Engineer: The target is thiosulfate sulfurtransferase/rhodanese-like domain-containing protein 1, isoform X1, from Galeopterus variegatus, possibly just one domain of it.

Target sequence: MAAVPPVPLPLKALVPPPSAPTVSLPELRSLLASGRARLFDVRSREEAAAGTIPGALNIPVSELESALQMEPAAFKALYSAEKPEPEDENLVFFCQMGKRGFQATQLAQGLGYTGARNYTGAYREWFEKEG

Starting nanobody, numbered sequentially: QVQLQESGGGLVQAGGSLRLSCAKSGRIDNIALDGWFRQAPGKEREFVAAIIYREDMLNYADSVKGRFTILRDKGMNTAYLQMNSLEPEDTAVYYCAAIIMNSNSPTFYVFWGQGTQVTVSS

Predicted structure:
Amino acid sequence: MAAVPPVPLPLKALVPPPSAPTVSLPELRSLLASGRARLFDVRSREEAAAGTIPGALNIPVSELESALQMEPAAFKALYSAEKPEPEDENLVFFCQMGKRGFQATQLAQGLGYTGARNYTGAYREWFEKEG
Amino acid sequence: QVQLQESGGGLVQAGGSLRLSCAKSGRIDNIALDGWFRQAPGKEREFVAAIIYREDMLNYADSVKGRFTILRDKGMNTAYLQMNSLEPEDTAVYYCAAIIMNSNSPTFYVFWGQGTQVTVSS
């Protein structure tokens, strides 16, 4: 009987990667004023129906991966909006408190949407300061 | 497996009407959308009309609003596209599709029909 030696973990696996690229509230205001960003509310449908950031498209984080992988015509049919293209800049994801927005940003970047960013202040900050 | 079969395509004069049918085989427990799409030669497939079930909403492409109507027969698992006031630019292969939610995970599956040709002559 021989013990299996431990396999050293790669340094990358021991330290999570840096947080997804972010957007602050002042930058978000500027992007909305210029029309240069697309906002994605990744909260539940019920949360978004109770109020969201103006112009945001609601895609609950639970369905985001499937949504970004579907054919553009099917996306448009389901969400009444154009599917974002992988090269699009300033694809801003947010949720209520920040966690789902971070998850959504990482997911989108993993699918090749390198312009995906997380609004870390989330809907809580937006509602407090803008609502 | 869900299979979709379109019928009702054909040749029609401008200003005429056609009704397309989409029969789905099998039981559909978690349907998110029934839809019609079209692809003209040299163009990408485009959305035409859909029933979005969880939002209880009908959705139409701007180019067909007021002329096309999507309908569903709940008892027969069949969706229809009523096309009125047809124009030559409506000429395309028309596809029905269903988007099904996986009951075990939050995953969508899109099933496409084989397509039916609609040709609108001047």
């Amino acid at each position: 009987m021989a013990a299996v030696p431990p396999v050293p973990l790669p340094l990358k696996a021991l330290v999570p990667p840096p947080s997804a690229p972010t957007v602050s509230l002042p930058e978000l205001r500027s992007l909305l004023a210029s029309g240069r960003a697309r906002l994605f509310d990744v909260r539940s449908r019920e949360e978004a129906a109770a109020g969201t950031i103006p112009g945001a498209l609601n895609i609950p984080v639970s369905e985001l991966e499937s949504a970004l992988q579907m054919e553009p015509a099917a996306f448009k049919a389901l969400y009444s909006a154009e599917k974002p293209e992988p090269e699009d800049e300033n694809l801003v994801f947010f949720c209520q408190m920040g966690k789902r927005g971070f998850q959504a940003t990482q997911l989108a970047q993993g699918l090749g949407y390198t312009g995906a960013r997380n609004y870390t202040g989330a809907y809580r900050e937006w509602f407090e300061k803008e609502g | 497996q869900v299979q979709l079969q379109e019928s009702g395509g054909g040749l029609v004069q401008a200003g005429g009407s056609l009704r397309l049918s989409c029969a789905k085989s099998g039981r559909i427990d978690n349907i998110a959308l029934d839809g019609w799409f079209r692809q003209a030669p040299g163009k990408e497939r485009e959305f035409v009309a859909a029933i979005i079930y969880r939002e209880d909403m009908l959705n139409y492409a701007d180019s067909v609003k007021g002329r096309f109507t999507i309908l569903r027969d709940k008892g027969m698992n069949t969706a229809y596209l009523q096309m009125n006031s047809l124009e030559p630019e409506d000429t395309a292969v028309y596809y029905c599709a269903a988007i099904i939610m996986n009951s075990n995970s939050p995953t969508f599956y899109v099933f496409w029909g084989q397509g039916t040709q609609v040709t609108v002559s001047s």

Where is the site?

Analyst: On a mostly helical surface. Binder Leu33, Ile52, Ile99 and Phe108 gather around target Leu78, while framework Phe37 and Phe47 cover target Ala77. Target Arg45, Glu63 and Glu71 supply charged partners. All structures and effects on binding here are computed estimates, not measurements.

Engineer: First step. I claim A50S+I99V binds better than the start. Agree?

Analyst: Disagree; it's predicted to bind far worse. Binder Ala50 grazes target Ala77 and Ile99 rests on Leu78, but the variant finds no reliable pose. Added polarity or lost bulk could be responsible.

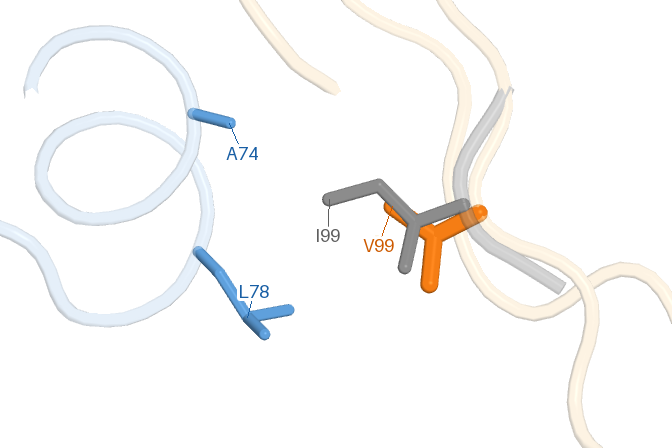
I99V overlaid on the earlier pose near target Ala74 and Leu78, with the old side chain gray, the new orange and target residues blue. In every panel, a dashed line is a polar contact in that particular model; some don't hold up in repeat predictions, and the text doesn't count them.

Engineer: T107E: keep, cut, or indifferent?

Analyst: Cut; predicted binding falls sharply, with no settled pose. Thr107 in CDR3 only brushes target Ser66, which explains little. An acid may be unwelcome near target Glu63.

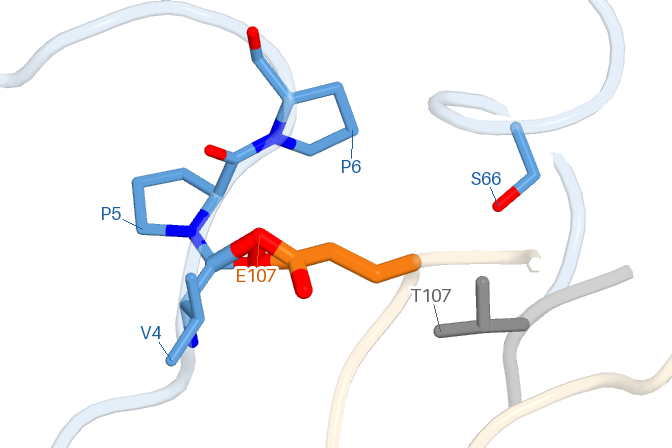
T107E with target Pro5, Pro6 and Ser66.

Engineer: Is N59T+P106N worse than the running best?

Analyst: Yes, far worse in the prediction. Binder Asn59 hydrogen-bonds to target Ser80 and the Ala77 backbone, and Pro106 leans on Ser62. The variant's placement is uncertain; perhaps threonine is too short for those bonds, though either edit could matter.

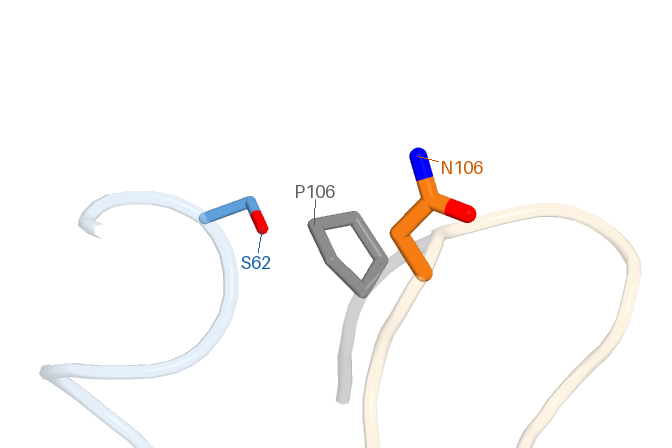
P106N overlaid on the earlier pose beside target Ser62.

Engineer: Suppose I say I52V+R54I binds better.

Analyst: Agreed, it's predicted to, and becomes the running best. In CDR2, Arg54 forms a salt bridge with target Glu63 but crowds target Arg45, another positive charge. Ile54 instead packs against that arginine and Leu78, while Val52 loosens its hold on Leu78. Relieving repulsion plausibly helps, though the edits aren't separated.

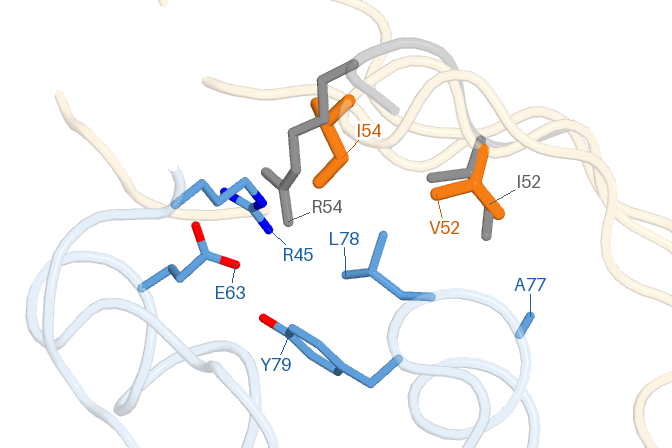
I52V+R54I among target Arg45, Glu63 and Leu78.

Engineer: Your call on I54L+I99L?

Analyst: Cut; modelled binding is much weaker, with no dependable pose. Both isoleucines touch target Leu78. Leucine is equally greasy but branches differently, so shape may matter at either position.

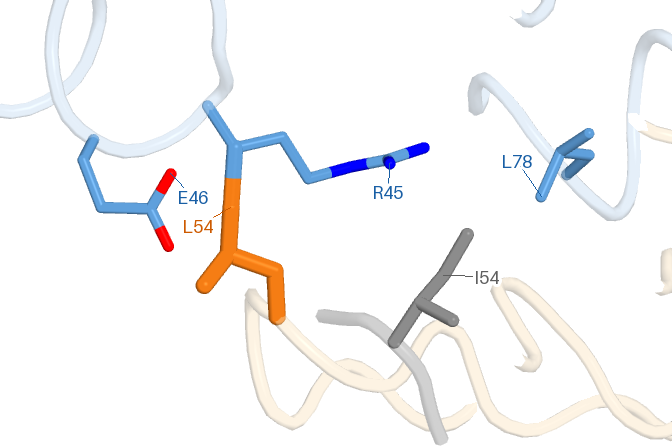
I54L near target Arg45 and Leu78.

Engineer: Does I54V+N59Y bind worse?

Analyst: Yes, far worse as computed, and it doesn't dock convincingly. Valine shortens the side chain against target Arg45 and Leu78, and tyrosine replaces the amide bonding to Ala77 and Ser80. Either could hurt.

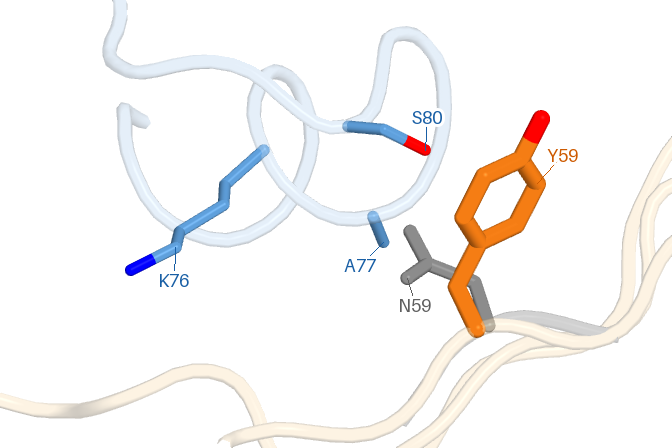
N59Y overlaid on the earlier pose by target Lys76, Ala77 and Ser80.

Engineer: My claim: F108W beats the running best.

Analyst: Disagree; expected binding drops steeply, leaving no clear pose. Phe108 in CDR3 nestles against target Glu63, Met70 and Leu78, its backbone bonding to Ser66. Tryptophan is probably too large there.

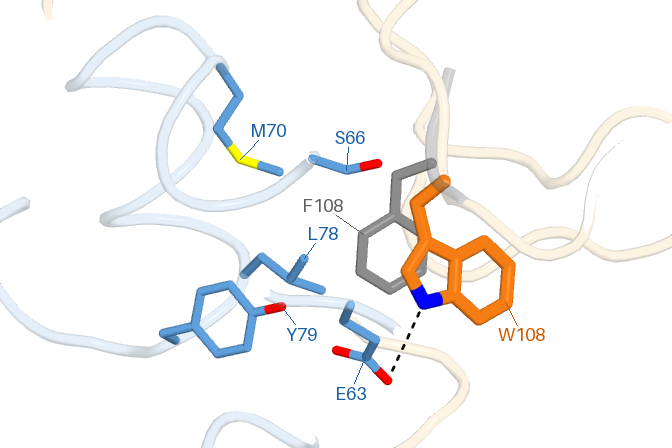
F108W among target Glu63, Ser66, Met70 and Leu78.

Engineer: Keep or cut I54F+S105T?

Analyst: Indifferent; predicted binding is flat, so Ile54 and Ser105 stay. Phenylalanine covers target Arg45 and Leu78 as isoleucine does, suggesting room for a nonpolar ring. Neither residue at binder position 105 makes lasting contact.

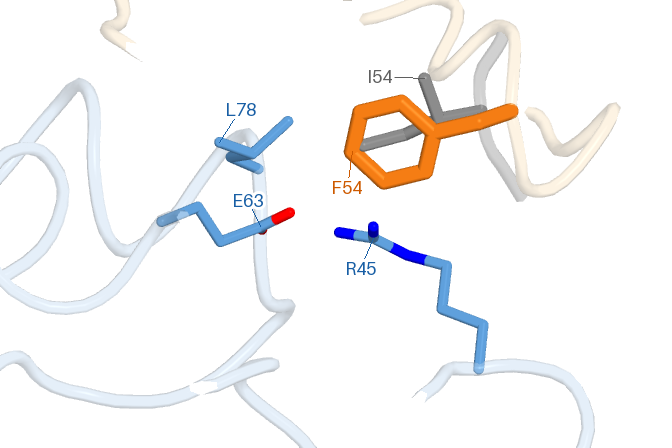
I54F with target Arg45, Glu63 and Leu78.

Engineer: Is I54V+F108Y a worse binder?

Analyst: Yes, predicted to be far worse, without a trustworthy pose. Tyrosine may push a hydroxyl into the greasy patch at target Met70 and Leu78, but valine also trims the packing at binder position 54, so the cause is unresolved.

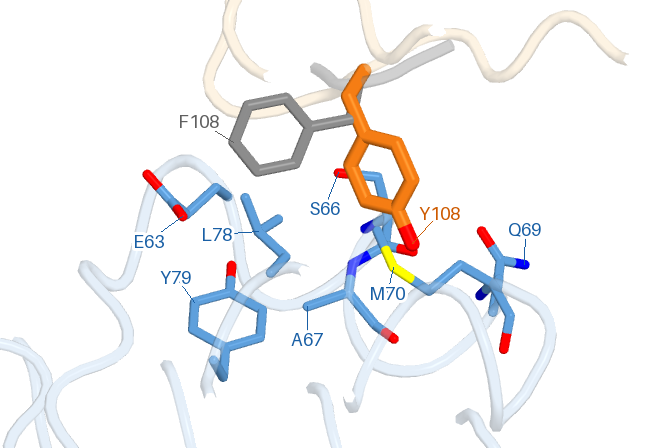
F108Y overlaid on the earlier pose near target Glu63, Met70 and Leu78.

Engineer: E55R improves on the running best. Agree or disagree?

Analyst: Agree, by the prediction, and it carries forward. Glu55 in CDR2 pairs with target Arg45. Arg55 gives up that salt bridge, packs against Tyr79 and hydrogen-bonds to Ser80 and the Leu78 backbone. Its long, hydrogen-donating side chain seems to suit this helix end. Binder Val52 also settles onto Leu78 as Ile99 leaves it, and Ile54 gains a backbone bond to target Arg45.

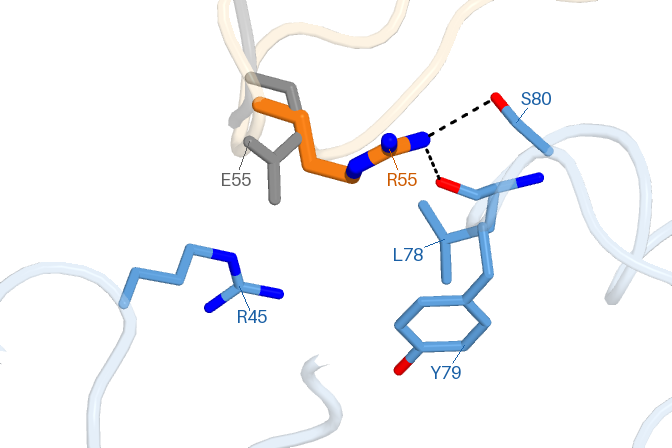
E55R with target Arg45, Leu78, Tyr79 and Ser80.

Engineer: What's the call on I54E+F108W?

Analyst: Cut; computed binding is far poorer and the pose is indeterminate. Glutamate replaces a nonpolar contact with target Leu78, but F108W already has this effect alone, so we learn little about Glu54.

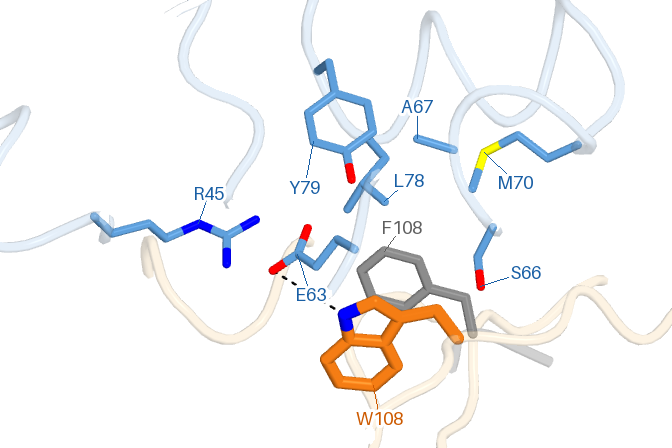
F108W amid target Glu63, Ser66, Met70 and Leu78.

Engineer: Is P106L worse?

Analyst: No, they're predicted to be comparable, and Pro106 stays. Proline packs against target Ser62, whereas leucine just skims Ser62 and Glu63. That packing seems dispensable.

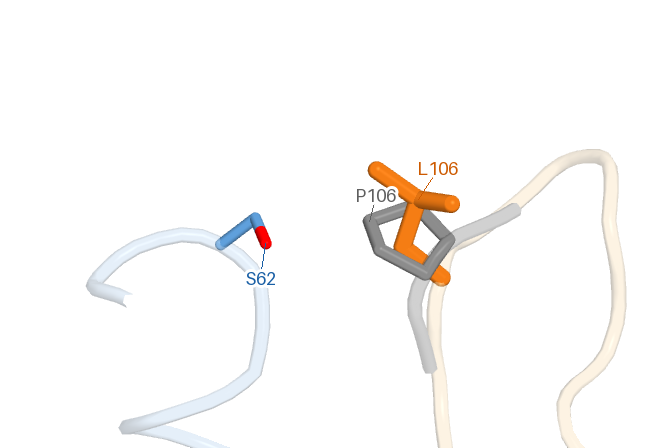
P106L beside target Ser62.

Engineer: I say T107K binds better.

Analyst: Disagree; it's about equal in the model and isn't adopted. Lysine, like threonine, merely brushes target Ser66, and binder Ile99 regains Leu78. This position apparently tolerates positive charge better than negative.

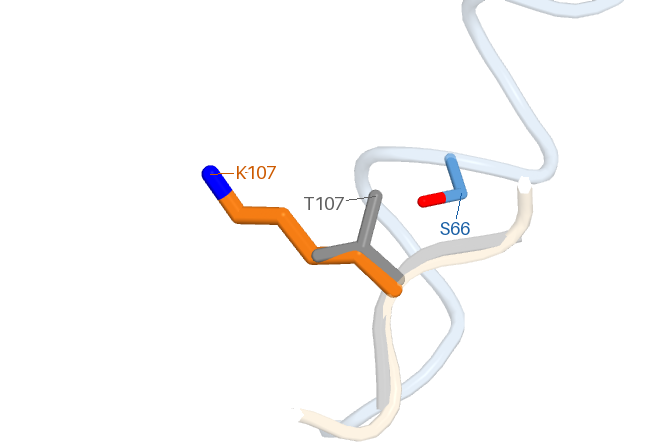
T107K beside target Ser66.

Engineer: R55M+T107I: keep, cut, or indifferent?

Analyst: Cut; predicted binding worsens. Met55 lies against target Arg45, losing arginine's contacts with Leu78, Tyr79 and Ser80, and Ile54's backbone bond goes too. Ile107 still only grazes Ser66, so methionine's inability to donate hydrogen bonds is the likelier cause.

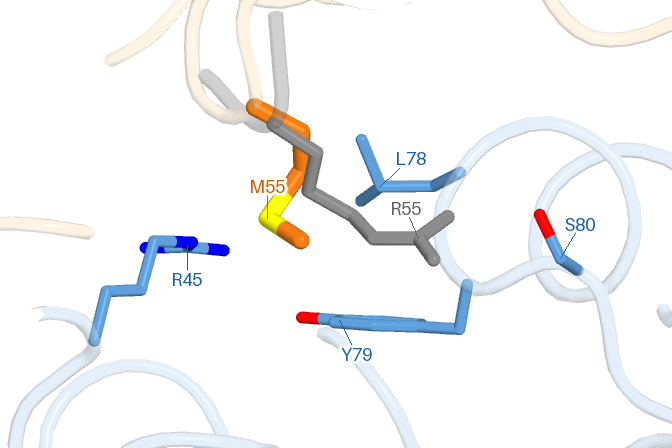
R55M with target Arg45, Leu78, Tyr79 and Ser80.

Engineer: Does I54Y fall below the running best?

Analyst: Yes, it's expected to bind worse. Tyrosine hydrogen-bonds to target Glu63 but gives up the packing on target Arg45 and Leu78 and the backbone bond, while binder Val52 slips off Leu78. Since phenylalanine seems tolerated earlier, the hydroxyl may draw the ring away.

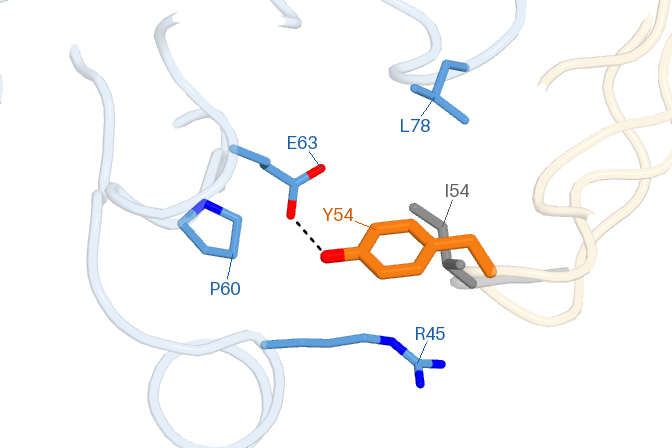
I54Y among target Arg45, Pro60, Glu63 and Leu78.

Engineer: Claim: L33F is the better binder.

Analyst: Disagree; it's modelled as far worse. This CDR1 residue still contacts target Ala77 and Leu78, but binder Arg45 loses its salt bridge to Glu71, Phe37 leaves Ala74, and Asn59 loses a bond to the Lys76 backbone. The bulkier ring probably shifts the nanobody, and new contacts from binder Ile99 to Leu78 and Trp112 to Glu71 don't compensate.

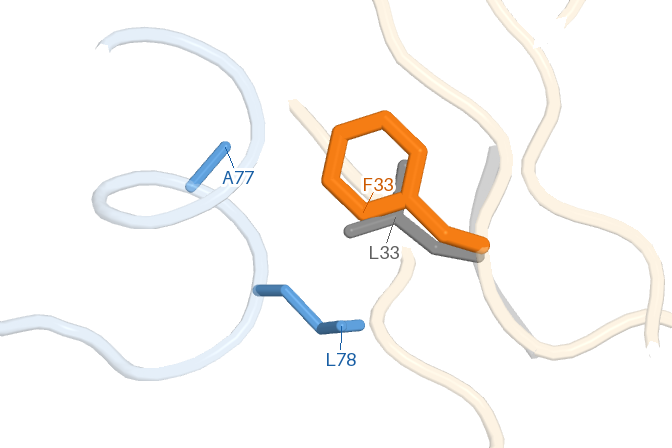
L33F against target Ala77 and Leu78.

Engineer: And your call on F108D?

Analyst: Cut; predicted binding drops heavily, with no credible pose. Aspartate removes the ring covering target Met70 and Leu78 and likely puts negative charge beside Glu63.

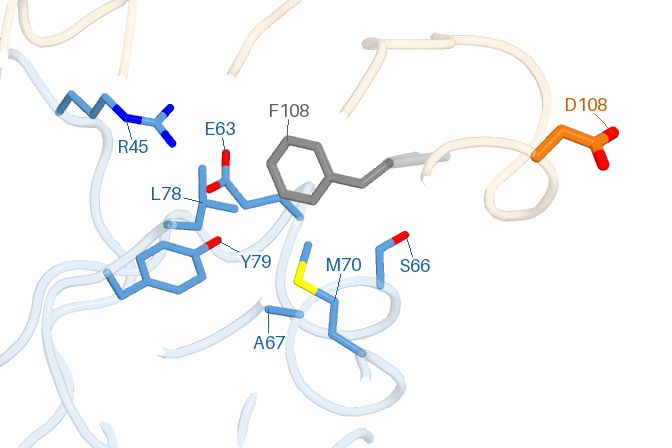
F108D overlaid on the earlier pose near target Glu63, Met70 and Leu78.

Engineer: Is M101W+P106L worse than the running best?

Analyst: No, it's predicted to be better, and both edits are kept. Met101 in CDR3 has no stable contact, whereas tryptophan's broad ring packs against target Glu63. Leu106 lightly touches Ser62 and Ser66, and Phe108 loses its packing on Ser66 but keeps the backbone bond. P106L alone is neutral, so Trp101 probably supplies the gain.

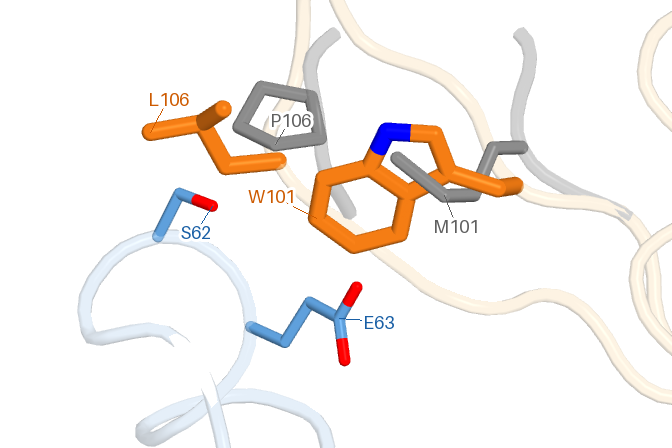
M101W+P106L with target Ser62 and Glu63.

Engineer: Which design is best overall?

Analyst: That one, carrying I52V+R54I+E55R+M101W+P106L. It's predicted to bind far better than the start, with a confidently modelled interface.

Final sequence: QVQLQESGGGLVQAGGSLRLSCAKSGRIDNIALDGWFRQAPGKEREFVAAIVYIRDMLNYADSVKGRFTILRDKGMNTAYLQMNSLEPEDTAVYYCAAIIWNSNSLTFYVFWGQGTQVTVSS

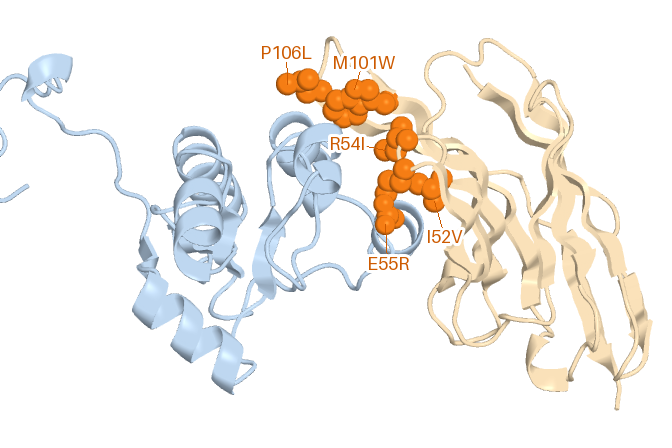
The final complex, target pale blue and binder pale orange, with side chains that differ from the start as orange spheres.

Engineer: So what does this target want?

Analyst: The predictions favor well-fitted nonpolar side chains around target Leu78: binder Leu33, Val52, Phe108 and Ile54, where phenylalanine also seems acceptable. Framework Phe37 and Phe47 cover target Ala73 and Ala77, and binder Arg45 pairs with Glu71. The stretch from target Lys76 to Ser80 suits hydrogen-bond donors, binder Arg55 and Asn59, while Trp101 adds a broad ring against Glu63.

On the binder, the predictions argue against tryptophan or aspartate at 108, phenylalanine at 33, tyrosine at 54 and glutamate at 107. Edits at 50, 59 and 99 appear only in pairs, all predicted to bind far worse, so those positions call for caution.